# Side-chain swaps in a minibinder against a Vibrionaceae barstar-domain protein

Target sequence: MKNTTLQSIVPNLDKCPVGSYERLINGYWELGMMRFHTFTNECGEDLQNTYNRINNGLGVQTIYIDLLSLADEDYRNKSQIMDIIRGDKSTWIWFINCEALLNGSLASWLRSILTTYNADHIRVTFVLDNQEQLSSIFHRYSAPLYQSTMALGLQKS

Starting binder sequence: DEKLKKIYKKIMKKLVKIFIKEYAEKKAKNKIDSLKEMFEMVEKLLKIKKELRKILEKLIEKLEK

Computed backbone of the complex, before any changes:
Amino acid sequence: MKNTTLQSIVPNLDKCPVGSYERLINGYWELGMMRFHTFTNECGEDLQNTYNRINNGLGVQTIYIDLLSLADEDYRNKSQIMDIIRGDKSTWIWFINCEALLNGSLASWLRSILTTYNADHIRVTFVLDNQEQLSSIFHRYSAPLYQSTMALGLQKS
Amino acid sequence: DEKLKKIYKKIMKKLVKIFIKEYAEKKAKNKIDSLKEMFEMVEKLLKIKKELRKILEKLIEKLEK
């Protein structure tokens, strides 16, 4: 059975103006840039909706995963993320309530599944509340997700 | 040719990793507007990818003769 998912999207970058969110998001998909972070005070609902509209226009579903809720579940054995990774539908995931990743077990597990499967059909963005979360989860040498993300591209107005 | 396409994809993955690492080092030292740097990194990588694709297409044409 032939899979018609958008995993193999070849974005039409020539039609996307340089500096536009359309071009940036298509670039993320084209270049295999997979994991991002941003902050609630920089990436509010309007900008997230812009990202969602552009992704949806590419045939990419957009979803939100609450990491506090995930931490309370049997996430190693049952998780929405694993269903998405094992599936073939192109998906952009917003992770919210990222203070849950101060739990080293959850964070290490999440890093493992996002890197082990090499899931080219998934892009993730961690929405952080403050710089201390960024430091503790992603930037300190001992951080559970050390150096695993880059800042999400956005224009400040 | 599937072998050439695999080599091309592997080269692009390595280039993206290198640019991301350089970006993270610049941001950690920090002296640069990270938003502008992200747009510029993406544009550089897209340009490199386009040039590598042109080279791949020329090689495939020569092999198919």

The target is a barstar (barnase inhibitor) domain-containing protein from Vibrionaceae. The site combines a helix bearing Arg23, Leu24, Glu30 and Leu31 with loops that supply Leu13, Val18 to Ser20, Met33, and Met150 to Gln155.

The 65-residue binder starts with most of its contacts on its second helix, from Leu35 to Lys49. Its first helix places Val16 against target Met33 and Ile20 against target Met150. All structures and binding changes here are computed predictions, with nothing measured at the bench. Each mutant is built on, and compared with, the running best.

## L35Y + V42S

Both swaps fall in the binder's second helix, where Leu35 lies against target Gly153, Leu154 and Gln155, and Val42 against target Leu24 and Met33. The pair is predicted to be tolerated, ranking about level with the starting design, which remains the running best.

Tyr35 keeps the Leu154 contact and hydrogen-bonds to target Glu42, while binder Phe39 also reaches Leu154. The small, polar Ser42 only grazes its hydrophobic surroundings. A gain at one position may be offsetting a loss at the other.

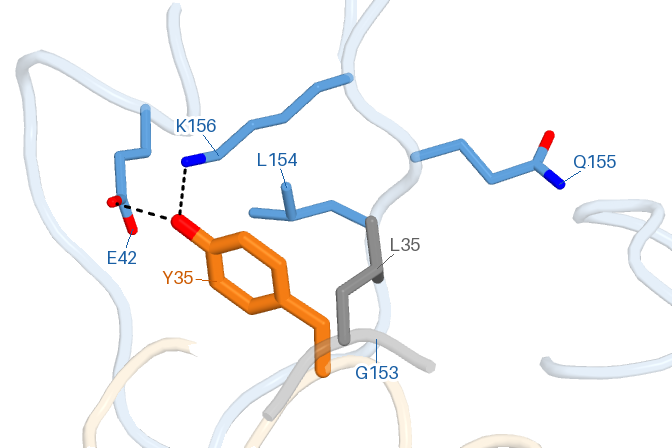
L35Y beside target Glu42 and Gly153 to Lys156, with the old side chain in gray, the new one in orange and target residues in blue. Only one of the repeated predictions is pictured each time, with dashes for its possible hydrogen bonds; the description keeps to bonds found in a majority of the models.

## K13L + L46V

Binder Lys13, in the first helix, only brushes target Asn118, whereas Leu46, in the second, sits among target Leu13, Glu30 and Leu31. The mutant ranks lower and is set aside.

Its placement on the target is too uncertain for new contacts to be read. Valine may be too short to fill the space leucine occupies, but the two swaps cannot be judged separately.

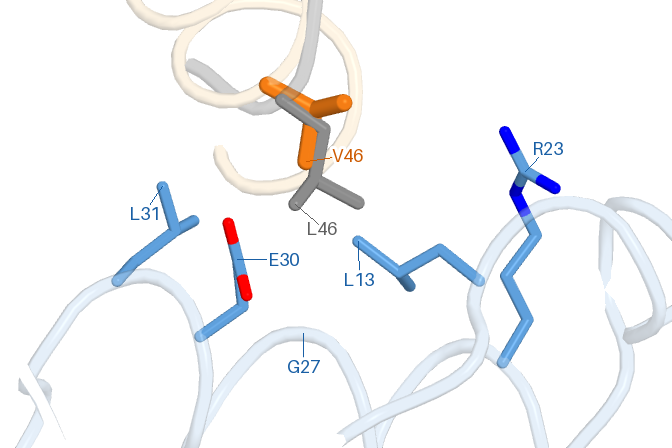
L46V with target Leu13, Arg23, Gly27, Glu30 and Leu31.

## A24E

Ala24, in the binder's first helix, has no consistent contact with the target. Glutamate here is predicted to boost binding, and A24E enters the running best.

Glu24 reaches target Met150 and hydrogen-bonds to the backbone of target Ala151. Binder Met38 also picks up target Leu24. A carboxylate can accept a hydrogen bond from an exposed backbone amide, so the longer side chain probably ties the first helix to a loop that alanine cannot reach.

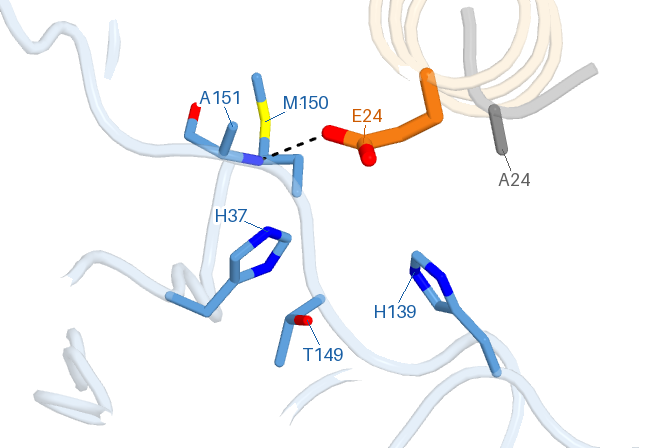
A24E with target His37, His139 and Thr149 to Ala151.

## M41F

Binder Met41, in the second helix, skims target Met33 and Met150. The swap is predicted to diminish binding, so methionine stays.

Phe41 rests more fully on Met33, and the contacts therefore do not explain the drop. One possibility is that a rigid ring fits this spot less easily than a flexible chain.

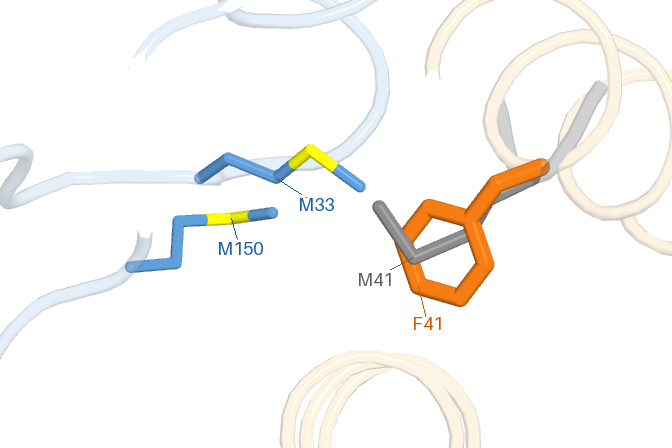
M41F with target Met33 and Met150.

## M38H + V42I

These binder positions lie a turn apart on the second helix. Met38 touches target Leu24, Tyr28 and Met150, and Val42 touches target Leu24 and Met33. The mutant ranks higher, and both swaps join A24E in the running best.

His38 hydrogen-bonds to Tyr28 and leans on target Gly153, while Ile42 meets target Tyr28, Leu31 and Met33. Binder Ile20 gains Met33 and binder Met41 gains Met150. Histidine plausibly gives the tyrosine hydroxyl a polar partner while isoleucine's extra carbon fills hydrophobic space, though neither effect is isolated.

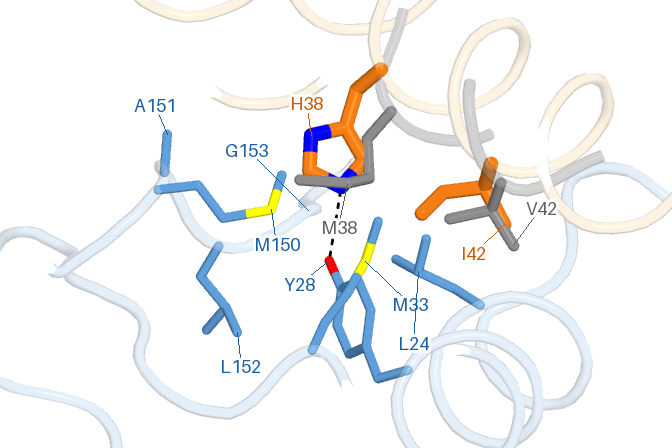
M38H + V42I with target Leu24, Tyr28, Met33 and Met150 to Gly153.

## M12W

From the binder's first helix, Met12 makes only glancing contact with target Leu31. Tryptophan is predicted to be tolerated, with no clear change in rank, and is not carried forward.

Trp12 lies against Leu31 and hydrogen-bonds to its backbone. Why this brings no benefit is unclear, but it shows that added contacts need not improve a design.

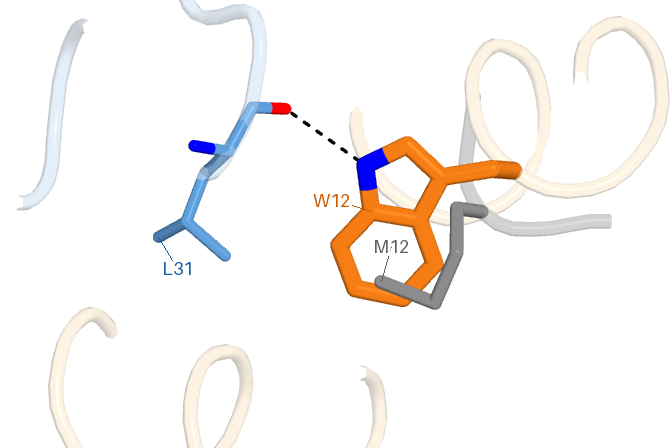
M12W with target Leu31.

## E43M

Glu43, in the binder's second helix, touches target Val18 and forms a salt bridge with target Arg23. Replacing it is predicted to be damaging, and the running best is unchanged.

Met43 still lies along Arg23 but loses both the charge pairing and Val18. New contacts elsewhere, binder Asp33 with target Lys156 and binder His38 with target Leu24, apparently fail to compensate. The arginine seems to favor an acidic partner.

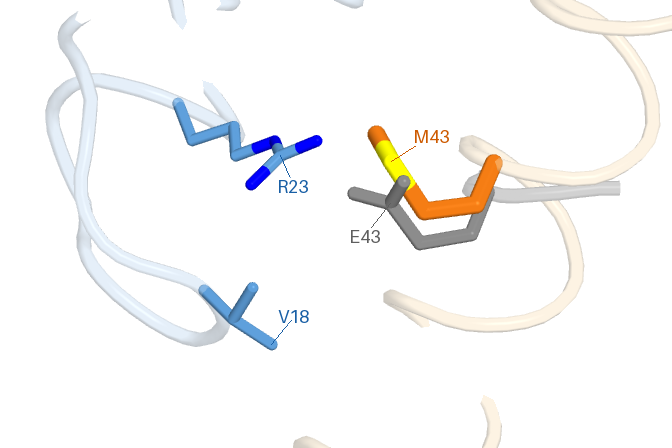
E43M with target Val18 and Arg23.

## K27F + K49R

Binder Lys27, in the first helix, rests on target Ala151. Lys49, in the second, forms a salt bridge with target Glu30 and hydrogen-bonds to its backbone. This mutant ranks lower, and both lysines stay.

Phe27 finds no lasting partner. Arg49 preserves the salt bridge and adds target Leu31, but lacks the backbone hydrogen bond. Either loss could account for the result, even though binder Leu35 gains target Gly153 and binder Phe39 gains target Ser20.

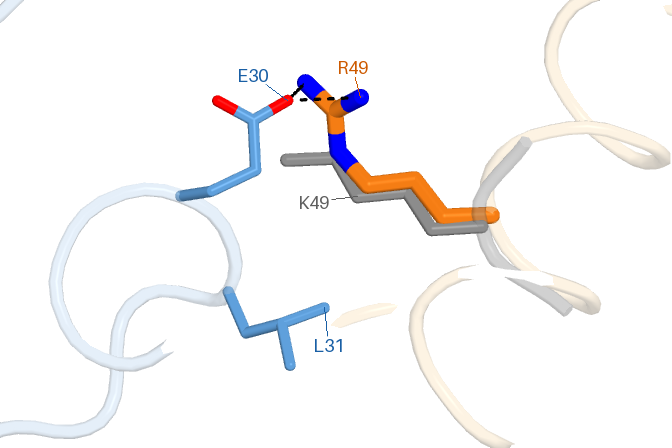
K49R with target Glu30 and Leu31.

## D33T + L35M

Asp33, in the loop between the binder's helices, has no regular target partner, while nearby Leu35 touches target Leu154 and Gln155. Together the swaps are predicted to be advantageous, and both pass into the running best.

Thr33 just brushes Leu154, and Met35 settles on target Gly153. More changes appear elsewhere. Binder Phe19 now engages target Met33 and Met150, and binder Lys27 reaches Leu154, while binder Ile20, Met41 and Ile42 give up Met33, Met150 and target Leu31, respectively. The pair may help by letting the first helix seat differently, though each swap's share is unknown.

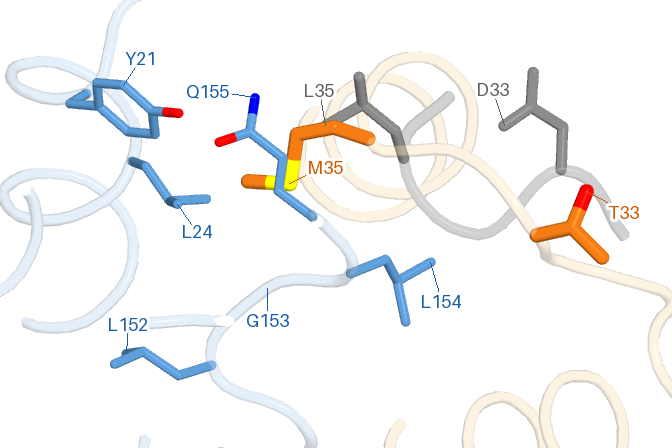
D33T + L35M with target Tyr21, Leu24 and Leu152 to Gln155.

## K27V + L63V

Binder Lys27 now hydrogen-bonds to target His37 and lies across target Ala151 and Leu154. Leu63, near the end of the binder's second helix, makes no persistent contact. The swaps are predicted to diminish binding and are dropped.

Neither valine engages the target. Binder Phe19 loses target Met33 and Met150, and binder His38 trades its packing on Leu154 for target Tyr28 and Met150. Position 27 is the likelier cause, since valine has neither lysine's reach nor its hydrogen-bonding tip.

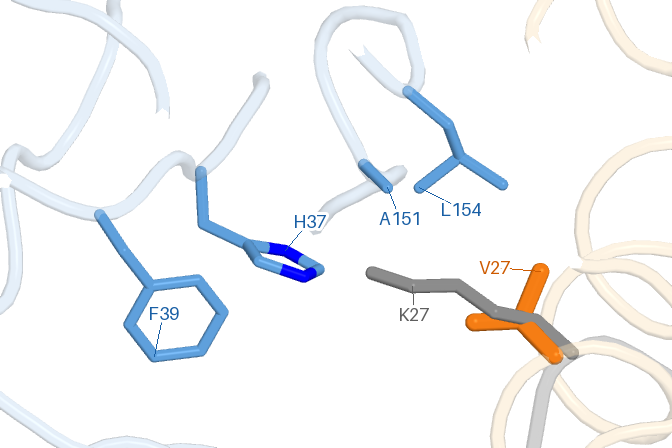
K27V with target His37, Phe39, Ala151 and Leu154.

## F19L + M35L

Phe19, in the binder's first helix, spans target Met33 and Met150, and binder Met35 sits on target Gly153. The mutant ranks far lower, leaving the running best in place.

Leu19 falls out of contact, Leu35 covers target Gly153 to Gln155, and the binder shifts. Binder Lys13 gains a salt bridge with target Asp120, but binder Lys27 and His38 lose target Leu154, and binder Phe39 loses target Tyr21. Aromatic rings pack well against methionine, so removing this one may unseat the binder, although the return to Leu35 could also contribute.

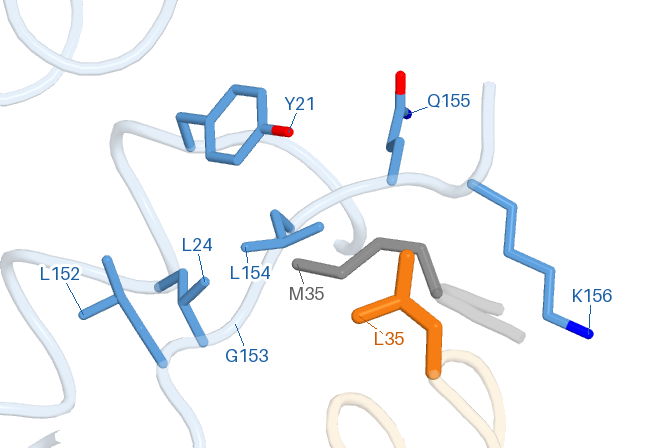
M35L with target Tyr21, Leu24 and Leu152 to Lys156.

## F19V + E43F

Binder Phe19 lies on target Met33 and Met150, while binder Glu43 touches target Val18 and pairs with target Arg23. The combination is predicted to be severely damaging and is not kept.

Val19 holds neither methionine, and Phe43 touches Arg23 without a salt bridge. Binder Lys27 and His38 again lose target Leu154. Both swaps remove features missing from earlier, lower-ranking mutants, which suggests that the ring and the acid each matter.

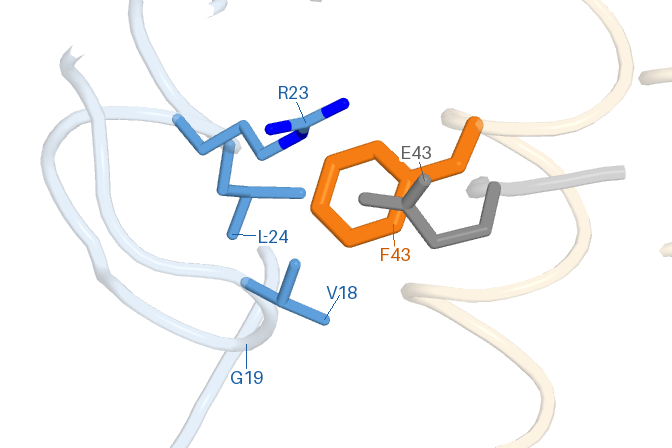
E43F with target Val18, Gly19, Arg23 and Leu24.

## E24Q + R53D

Binder Glu24 hydrogen-bonds to the backbone of target Ala151, and Arg53, in the binder's second helix, is in marginal contact with target Glu30. With both swaps the design ranks much lower, so neither is adopted.

Gln24 bonds to the backbone of target Thr149 instead. Binder Phe19 loses target Met33 and Met150, and binder Lys27 loses target Leu154. Asp53 brings a negative charge close to Glu30. A displaced loop anchor and charge repulsion may both be at work.

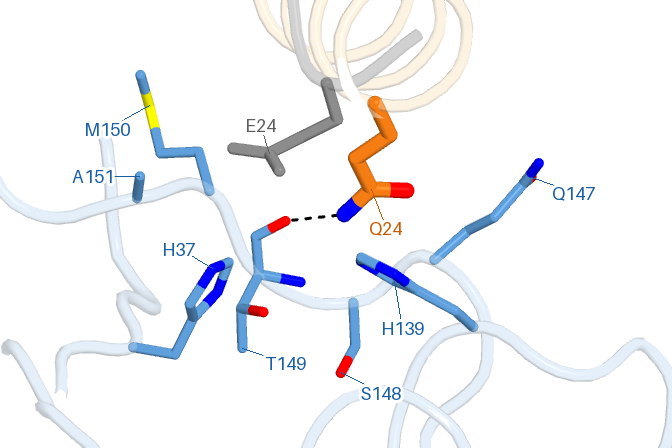
E24Q with target His37, His139 and Gln147 to Ala151.

## I42V + L45E

On the binder's second helix, Ile42 nestles among target Leu24, Tyr28, Met33 and Met150, and Leu45 covers target Leu31. The pair is predicted to diminish binding sharply, and the running best stands.

Val42 retains only Leu24, and binder His38 loses target Leu154. Glu45 still meets Leu31 but sets a charge against a hydrophobic side chain. Because serine at 42 is tolerated alongside L35Y in the starting design, smaller size alone may not explain the drop, and partly burying the glutamate could carry much of the cost.

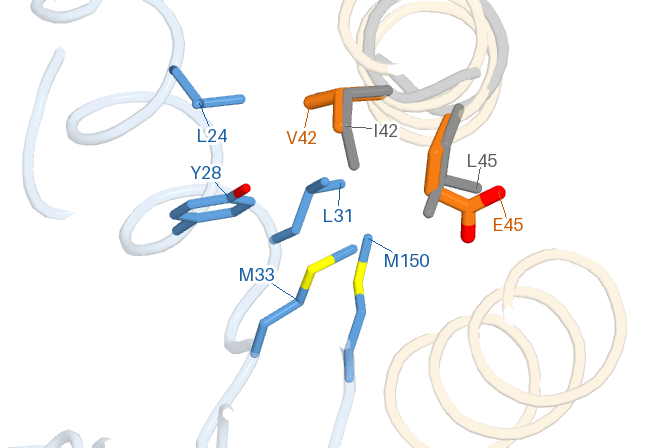
I42V + L45E with target Leu24, Tyr28, Leu31, Met33 and Met150.

## H38E + K49A

Binder His38 hydrogen-bonds to target Tyr28 and the backbone of target Leu152, and touches target Leu24, Gly153 and Leu154. Binder Lys49 pairs with target Glu30 and lies along target Leu31. The mutant ranks lower and is set aside.

Glu38 keeps the Tyr28 bond and meets target Met150, but loses histidine's other partners. Ala49 scarcely reaches Leu31 and cannot form a salt bridge. Binder Phe19 and Lys27 also shed contacts. These losses probably outweigh the new contacts of binder Leu4 and Tyr8 with target Leu6, and of binder Lys9 with target Asp120.

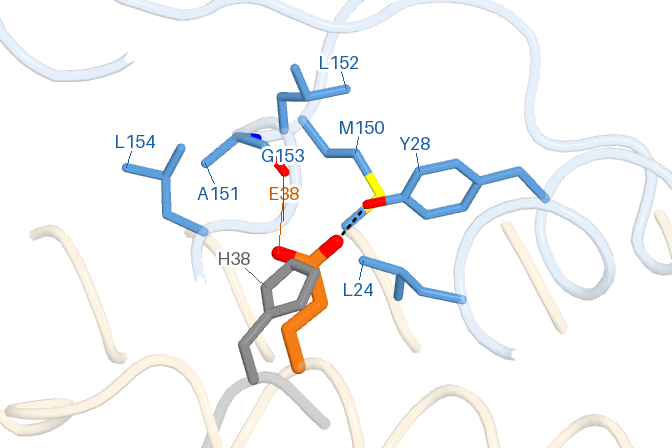
H38E with target Leu24, Tyr28 and Met150 to Leu154.

## E64L

Glu64, at the end of the binder's second helix, has no stable contact with the target. Leucine is predicted to be tolerated, ranking about the same, and the running best keeps glutamate.

Leu64 also stays clear of the target, which probably explains why losing the charge matters so little.

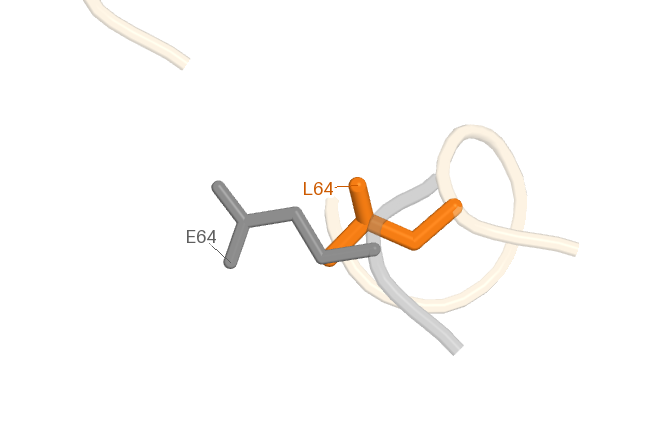
E64L with the old binder laid onto the new pose and no target residue near enough to draw.

## The final design

The best design overall carries A24E + D33T + L35M + M38H + V42I. It ranks far higher than the start, and its interface is predicted with confidence.

Final binder sequence: DEKLKKIYKKIMKKLVKIFIKEYEEKKAKNKITSMKEHFEMIEKLLKIKKELRKILEKLIEKLEK

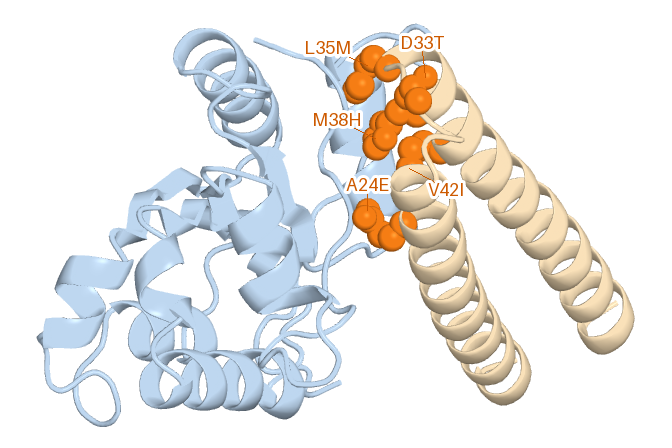
The whole final complex, with the target in pale blue, the binder in pale orange and side chains that differ from the start as orange spheres.

## What this target wants from a binder

The predictions favor a hydrophobic center over target Leu24, Leu31, Met33 and Met150. On the binder, that means an aromatic ring at 19, isoleucine at 42 and leucines at 45 and 46, although the evidence for each comes from paired swaps. Binder Val16, Ile20, Tyr23 and Phe39 add packing but are untested.

Around that center, they favor polar side chains that reach specific partners. Binder Glu24 bonds to the target's Ala151 backbone and binder Glu43 pairs with target Arg23, each supported by a single swap. Paired swaps support binder Lys27 at target His37, His38 at target Tyr28 and Leu152, Lys49 at target Glu30, and Thr33 with Met35 beside target Gly153 and Leu154.

The predictions argue against shortening binder residues 19, 27, 46 or 49, removing the acid at 24 or 43, placing phenylalanine at 41, or putting a negative charge at 45 or 53. Extra contacts at the rim, such as those of Trp12, bring no predicted gain by themselves.